The target is [ribosomal protein bS18]-alanine N-acetyltransferase, an enzyme that acetylates the amino terminus of a small-subunit ribosomal protein. The site is a stretch of β-sheet with its adjoining loops and a short helix, addressed here by a 93-residue minibinder. All structures and binding effects described are computed, and none is measured.

Target sequence: MINKIVPLESQHHDDVWRIERAANTFPWAESMIRKEPNNIATNFVLLVDDILVGYCYGQLVAGEATLLNIAVDPNLQGKGYGKALLEGFIDILQQRNAEDIWLEVRASNARAYKLYEAAGFNEINRREGYYPSENGREDALIMTYLVM

Starting binder sequence: MSELEEILRRARDVIIELLKKRRGKIKDEDDFADFIREIKKEFKRKGIKAQLMAYIDDDDDDDDEFNPYIEFFAPGSPNGMRVISDELRELLR

The predicted pose of the binder on its target:
């Protein structure tokens, strides 16, 4: 198996949109998935034997990076691809001189939280009622990874 | 005032002071990055130990407006702490 992390480009958008709808209860809008990257965008896909298995959207602003969205194809979960994608994102941002990497995660998303914690992210803050949910509002947890 | 509150107070004062100098001049990603660099330089110069989260909120709003976002935290707090105040959000516009 050959794992590659490469820039997310327009040829990937159809597969990314398919995964986004399948993986997320509250997916991004299709227009957001297909948006042309600006000069701060740090968006990548994970290819395994040339098959797109996951992606991430991020930003890097003056050494402060943010992971905005990350997902793995639900049909390919449980194979370590989420970890590989997250570690690759961190490595690339470190090479681009990121000083911190930030993310926000639903308080109920224990699987993602454990993935981030295992990668070295620490919970910094909690925003009450930040996310919509089926029965009201859900808290967001803010986590950071100190690259330095 | 606790040490954490003093860090946050000093960080907020710096951010607001610098933002007032740039009012109406932060119009794109490059302007925002320059502003963040200036804040970080001033934090270092004054010994302010605040952590800074910065990104552009690319919501699906129909107007596709530039929506920069800043939040700052005191290190060593279990909860981080400090939400962007209404004053700061207004000045970022």
């Amino acid at each position: 198996m050959i794992n590659k992390i490469v820039p997310l480009e327009s040829q990937h958008h159809d597969d990314v949109w398919r995964i986004e709808r399948a993986a997320n209860t509250f997916p991004w809008a299709e227009s957001m998935i297909r948006k042309e990257p600006n000069n701060i965008a740090t968006n990548f896909v994970l290819l395994v034997d040339d098959i797109l298995v996951g992606y991430c959207y991020g930003q890097l602003v003056a050494g402060e990076a943010t992971l905005l969205n990350i997902a793995v194809d639900p049909n390919l979960q449980g194979k370590g691809y989420g970890k590989a994608l997250l570690e690759g994102f961190i490595d690339i941002l470190q090479q681009r001189n990121a000083e911190d990497i930030w993310l926000e995660v639903r308080a109920s998303n224990a699987r993602a939280y454990k993935l981030y914690e295992a990668a070295g992210f620490n919970e910094i803050n909690r925003r009450e009622g930040y996310y919509p949910s089926e029965n009201g509002r859900e808290d967001a947890l803010i986590m950071t990874y100190l690259v330095m | 005032m606790s040490e954490l509150e003093e860090i946050l107070r000093r960080a907020r004062d710096v951010i607001i002071e610098l933002l007032k100098k740039r009012r109406g001049k932060i119009k794109d990603e490059d302007d925002f990055a320059d502003f963040i660099r200036e804040i970080k330089k001033e934090f270092k110069r004054k010994g302010i130990k605040a952590q800074l989260m910065a990104y552009i909120d690319d919501d699906d709003d129909d107007d596709d407006e530039f929506n920069p976002y800043i939040e700052f935290f005191a290190p060593g707090s279990p909860n981080g702490m400090r939400v962007i105040s209404d004053e700061l959000r207004e000045l970022l516009r």

The target's strands present Val61, Trp102, Ile124 and Ile142, bordered by the charges of Glu64, Glu99 and Arg127, with Met32, Lys35 and Ile40 to one side. Each mutant is compared with the incumbent, the best design so far. Substituted residues always belong to the binder, and the partners they touch to the target.

The first mutant has aspartate in place of Glu29, glutamate in place of Asp60 and serine in place of Gly80. Glu29, in the second helix, hydrogen-bonds to Asn38 and rests on Ile40. In the loops, Asp60 grazes Ala29 and Met32, and Gly80 has no steady partner. The set is predicted to be neutral. Asp29 keeps the hydrogen bond, Glu60 packs more closely and Ser80 gains a backbone bond to Asn125, perhaps offset by the binder's Asp30 losing its bond to Asn39.

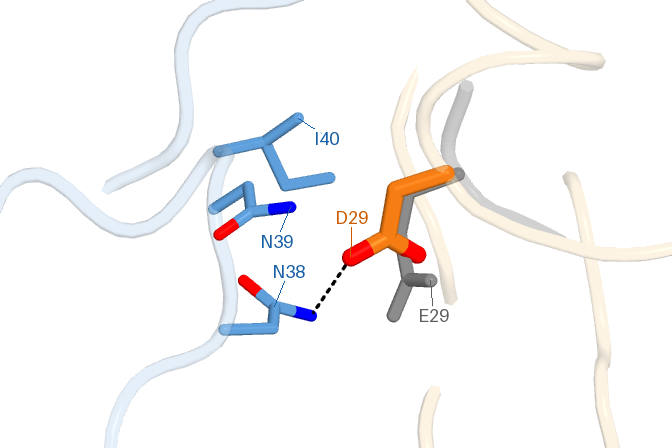
Aspartate in place of Glu29 near target Asn38, Asn39 and Ile40, with the old side chain gray, the new orange and the target blue. Each close-up shows one of several predicted models, with close polar atoms joined by dashes; the discussion ignores those that don't recur across predictions.

Next come phenylalanine in place of Asp58, a loop residue that touches Met32 and pairs with Lys35, and tyrosine in place of Phe73, which lies in the second strand against Trp102, Ile124, Asn125 and Ile142. The calculation favors neither version. Phe58 trades the salt bridge for packing on Lys35 and Tyr73 keeps the ring's contacts, while the binder's Tyr69 loses a hydrogen bond to Arg127.

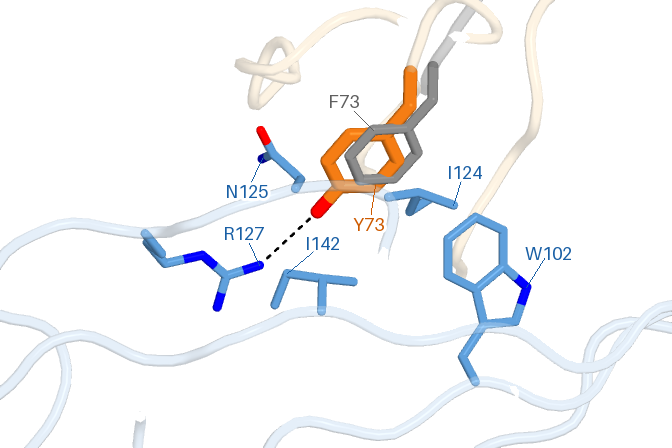
Tyrosine in place of Phe73 among target Trp102, Ile124, Asn125 and Ile142.

Tyrosine in place of Phe73 is then combined with asparagine in place of Asp58, removing the charge that faces Lys35. Predicted binding is about unchanged. Asn58 only brushes the target and Tyr73 slips off Ile142, so the salt bridge from position 58 appears dispensable.

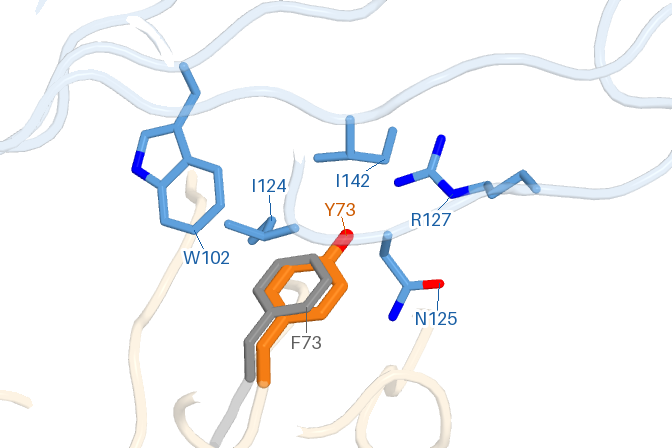
Tyrosine in place of Phe73 beside target Trp102, Ile124, Arg127 and Ile142.

Another mutant carries valine in place of Ala33, which scarcely reaches Val61 and Ala62 from the second helix, and proline in place of Asp63, a loop residue with no steady contact. It comes out ahead in the prediction and becomes the incumbent, carrying both substitutions forward. Val33 packs on Val61 and Ala62, and the binder's Lys40 settles against Glu64. The added methyl groups plausibly fill a nonpolar gap, although Pro63, still without a partner, might contribute by stiffening its loop.

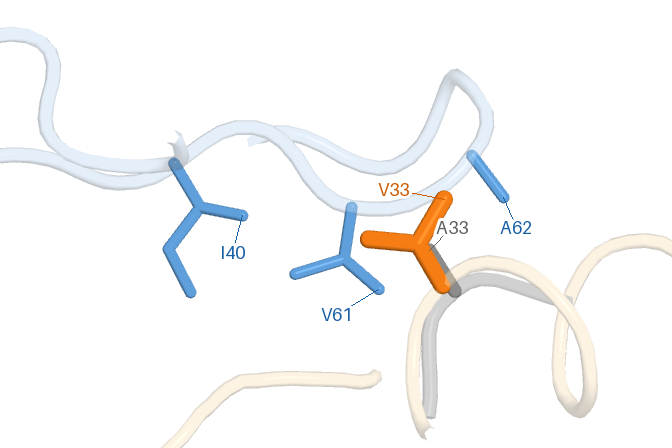
Valine in place of Ala33 near target Ile40, Val61 and Ala62.

The second strand then receives leucine in place of Glu71, the salt-bridge partner of Arg127, and isoleucine in place of Phe73, now resting on Trp102, Ile124 and Asn125. The pair is predicted to be neutral. Leu71 finds Ile142, and Ile73 holds Trp102 and Ile124, suggesting that aliphatic packing can stand in for the ion pair and the ring.

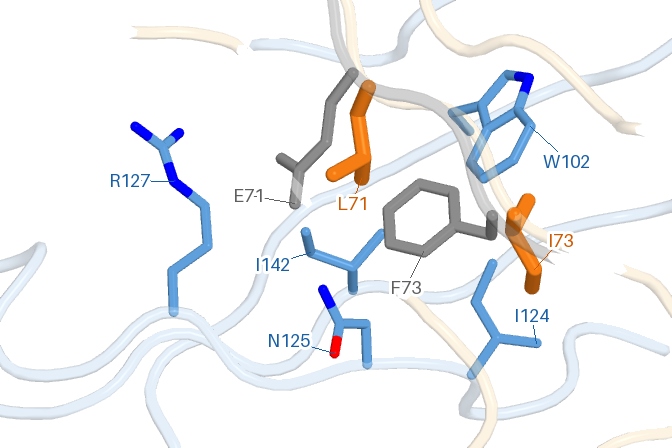
Isoleucine in place of Phe73 and leucine in place of Glu71, with target Trp102, Ile124, Arg127 and Ile142.

Valine in place of Ile36 shortens a helix residue lying on Val61 and Ala62, while isoleucine in place of Leu52 alters a first-strand residue whose backbone bonds to Trp102. The mutant draws level with the incumbent in the prediction. All these contacts survive, as is reasonable for similar side chains and a main-chain bond.

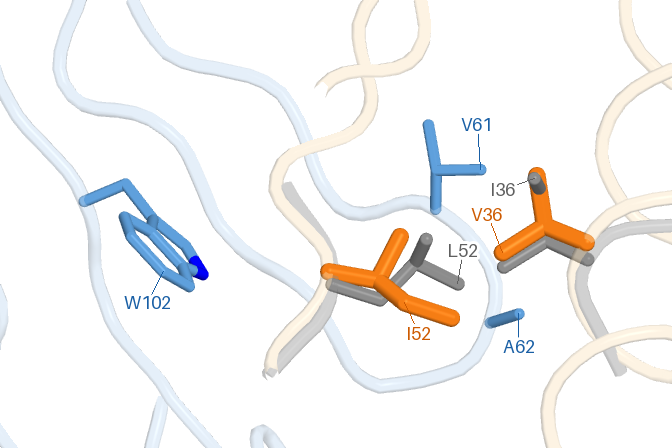
Valine in place of Ile36 and isoleucine in place of Leu52, with target Val61, Ala62 and Trp102.

The following mutant has arginine in place of Lys40 and leucine in place of Ile56. From the second helix, Lys40 forms salt bridges with Glu64 and Glu99 and a hydrogen bond to the backbone of Ala62. Ile56, in the first strand, packs on the target's Ile40 and makes a backbone bond to Gln59. The mutant is strongly disfavored by the calculation. Yet both new residues keep these interactions, and the only loss is between the binder's Tyr55 and Leu68. The contacts do not explain so large a drop, and either substitution could be responsible.

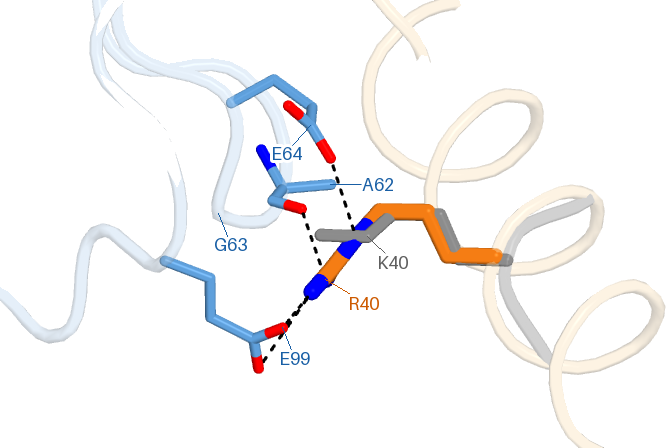
Arginine in place of Lys40 near target Ala62, Glu64 and Glu99.

Isoleucine in place of Leu52, the backbone partner of Trp102, returns with phenylalanine in place of Tyr55, which lies in the same strand over Thr66 and Leu68. Predicted binding hardly moves. The backbone bond and the ring's packing both persist, so the tyrosine hydroxyl seems to add little.

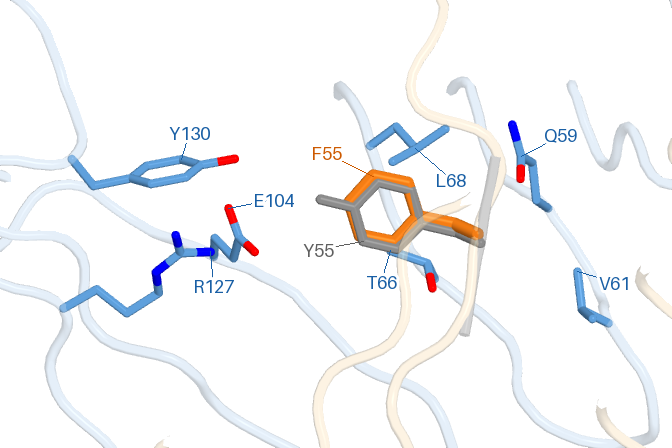
Phenylalanine in place of Tyr55 near target Thr66 and Leu68.

Methionine in place of Phe32, serine in place of Asp58 and valine in place of Phe73 arrive together. The old residues respectively pack on Val61, pair with Lys35 and cover Trp102, Ile124 and Asn125. This is a poorer predicted binder. Val73 keeps its partners, but the binder's Met32 and Ser58 barely reach theirs, and new contacts elsewhere do not compensate. Since positions 58 and 73 have tolerated other changes, lost packing on Val61 is a likely cause, though it is not isolated.

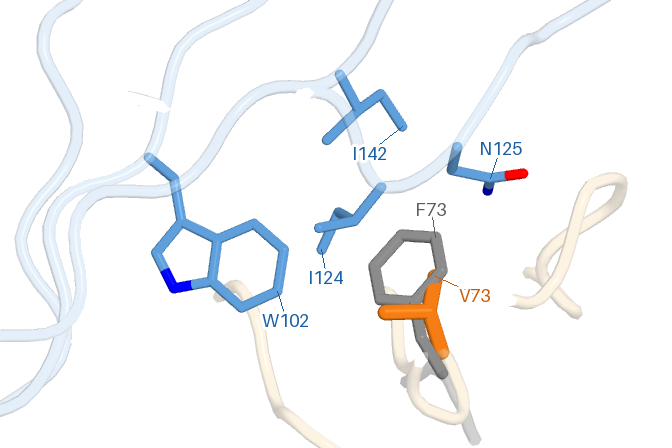
Valine in place of Phe73 among target Trp102, Ile124, Asn125 and Ile142.

In the loops, tyrosine in place of Asp60, which now packs on Ala29 and Met32, accompanies threonine in place of Asn79, which grazes Asn125. The calculation shows no clear preference. Tyr60 extends to Trp28 and Thr79 stays peripheral, so a wider footprint need not improve the prediction.

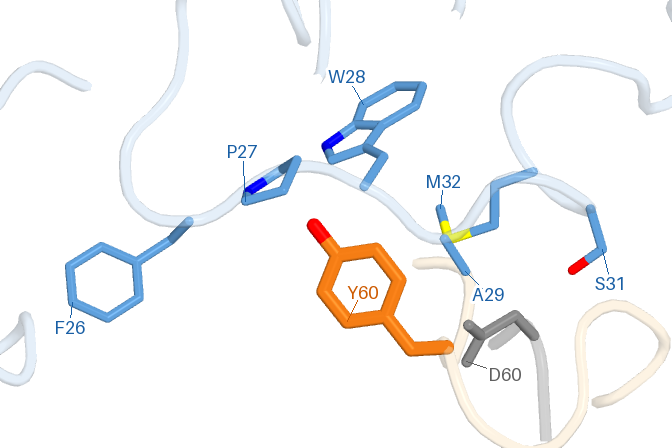
Tyrosine in place of Asp60 near target Trp28, Ala29 and Met32.

The next mutant combines asparagine in place of Asp30, arginine in place of Met53 and glutamate in place of Asp60. Asp30 hydrogen-bonds to Asn39, Met53 lies on Trp102 and Glu104, and Asp60 touches Ala29 and Met32. The result is predicted to be neutral. These contacts remain, and Arg53 adds a salt bridge to Glu104. The gain may be canceled by repulsion from nearby Arg127 and by losses elsewhere, including the bond from the binder's Leu52 to Trp102.

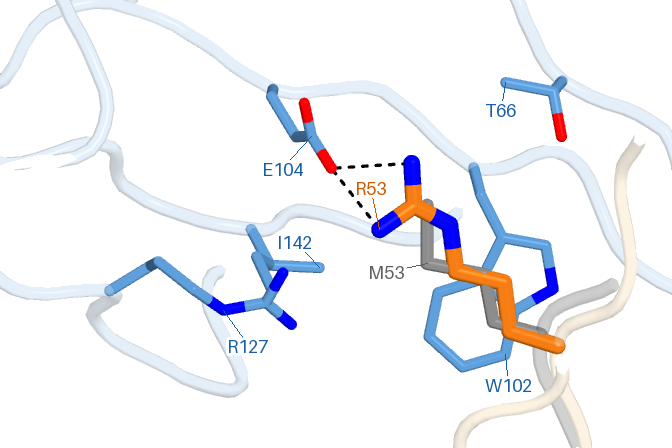
Arginine in place of Met53 near target Trp102, Glu104 and Arg127.

Glutamate in place of Asp30, the partner of Asn39, is joined by serine in place of Lys40, the partner of Ala62, Glu64 and Glu99, and tyrosine in place of Phe73, on the Trp102 patch. Together they are predicted to weaken binding. Glu30 loses steady contact, Ser40 only skims Glu99 and Tyr73 leaves Ile124. Removing the lysine from its acidic surroundings is probably costly, even though the binder's Lys44 takes up Glu99, but the other losses may share the blame.

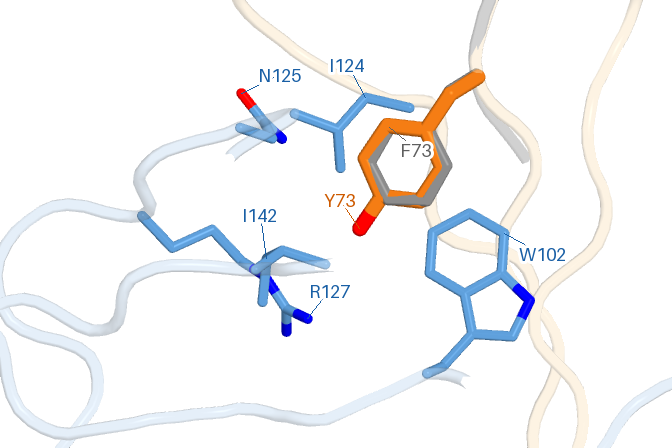
Tyrosine in place of Phe73 near target Trp102, Ile124 and Asn125.

A further mutant has serine in place of Gln51, which touches Trp102 from the first strand, leucine in place of Tyr55, over Thr66 and Leu68, and glutamate in place of Asp60, on Ala29 and Met32. It comes out roughly even in the prediction. Ser51 still reaches Trp102, and Leu55 gives up Leu68, possibly balanced by gains such as a backbone bond between Glu60 and Ser31.

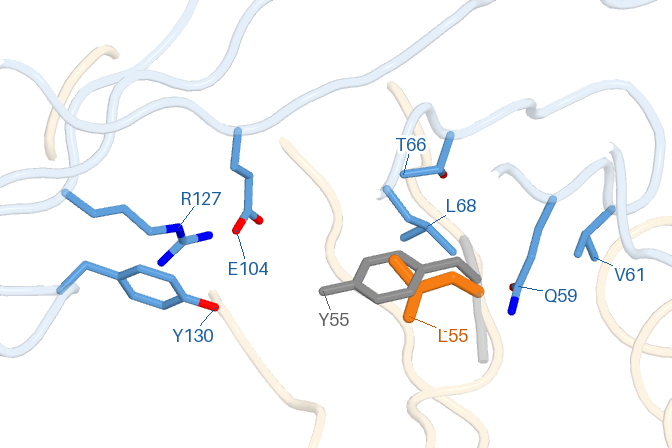
Leucine in place of Tyr55 near target Thr66 and Leu68.

Methionine in place of Gln51, beside Trp102, comes with proline in place of Asp58, paired with Lys35, and isoleucine in place of Val83, a third-strand residue with no steady contact. The mutant is favored by the calculation and becomes the incumbent, with all three retained. Met51 spans Trp102 and Ile124, Pro58 packs on Trp28 and Met32, and Ile83 remains out of contact. The binder's Pro63 now meets Ser31 and Met32, and its Asp60 bonds to the backbone of Ala29. Better nonpolar coverage and a firmer loop are plausible reasons, though the contributions cannot be separated.

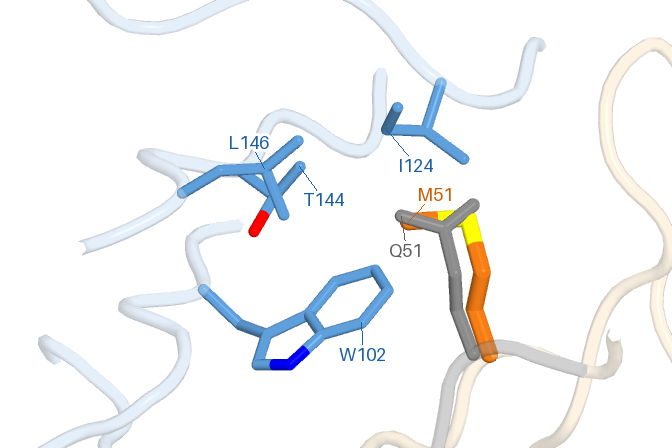
Methionine in place of Gln51 near target Trp102, Ile124, Thr144 and Leu146.

The second helix then takes tryptophan in place of Glu29, phenylalanine in place of Arg37 and glutamine in place of Lys40. Glu29 bonds to Asn38, Arg37 by now only grazes Ala62, and Lys40 bridges Glu64 and Glu99. The mutant falls far behind in the prediction. Trp29 packs on Asn38, Asn39 and Ile40 without the hydrogen bond, Phe37 rests on Ala62, and Gln40 keeps only a hydrogen bond to Glu64. The new aromatic packing seems unable to repay the lost polar interactions, even with the binder's Lys44 again reaching Glu99.

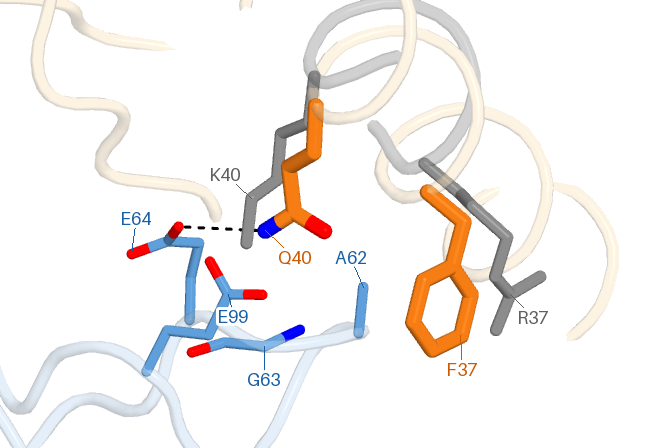
Glutamine in place of Lys40 and phenylalanine in place of Arg37, with target Ala62, Glu64 and Glu99.

Proline in place of Ile56, which packs on the target's Ile40 and bonds through its backbone to Gln59, is paired with methionine in place of Pro78, a loop residue skirting Asn125 and Arg126. This is a much poorer predicted binder. Pro56 touches Ile40 and Gln59 but loses the backbone bond, and Met78 only brushes Ile124. The binder's Ala54 now bonds to Gln59, while its Leu52 releases Trp102. Proline lacks an amide hydrogen and fits strands badly, so a distorted first strand is a reasonable inference.

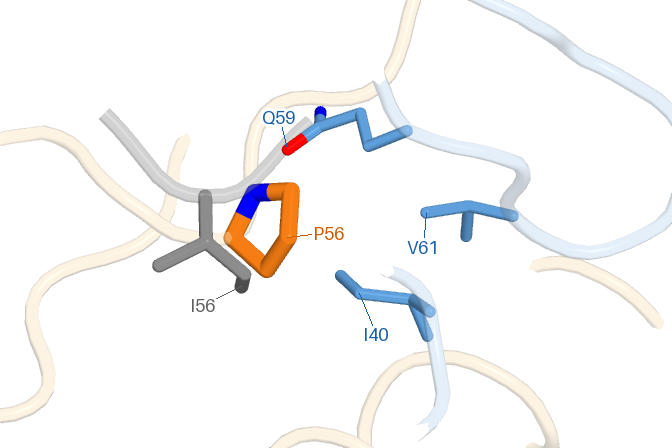
Proline in place of Ile56 near target Ile40, Gln59 and Val61.

The best design overall differs from the start by Val33, Met51, Pro58, Pro63 and Ile83. It is a better predicted binder, and its interface is modelled with confidence.

Final binder sequence: MSELEEILRRARDVIIELLKKRRGKIKDEDDFVDFIREIKKEFKRKGIKAMLMAYIDPDDDDPDEFNPYIEFFAPGSPNGMRIISDELRELLR

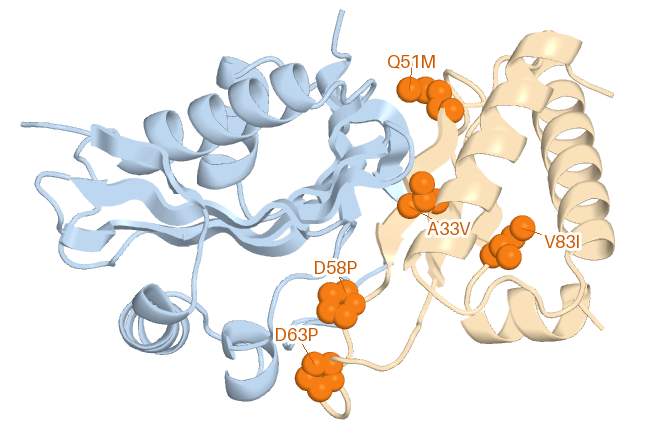
The whole final complex, with the target pale blue, the binder pale orange and side chains that differ from the start as orange spheres.

The predictions favor a binder that covers the target's Val61 and Ala62 with nonpolar side chains: phenylalanine at position 32, valine at 33, and isoleucine or valine at 36. They favor methionine at 51 over the target's Trp102 and Ile124, beside an aromatic or isoleucine at 73, and prolines at 58 and 63 near the target's Met32. Position 55 accepts tyrosine, phenylalanine or leucine against the target's Thr66.

Among polar features, the predictions favor lysine at 40 facing the target's Glu64 and Glu99, hydrogen-bonding side chains at 29 and 30 for its Asn38 and Asn39, and a first strand that keeps backbone bonds from 52 and 56 to its Trp102 and Gln59. The binder's salt bridges from 58 and 71 appear optional. The substitutions to avoid are replacements of the binder's Lys40, Ile56 or Phe32: every mutant containing one is disfavored by the calculation, even with conservative replacements, although none is tested alone.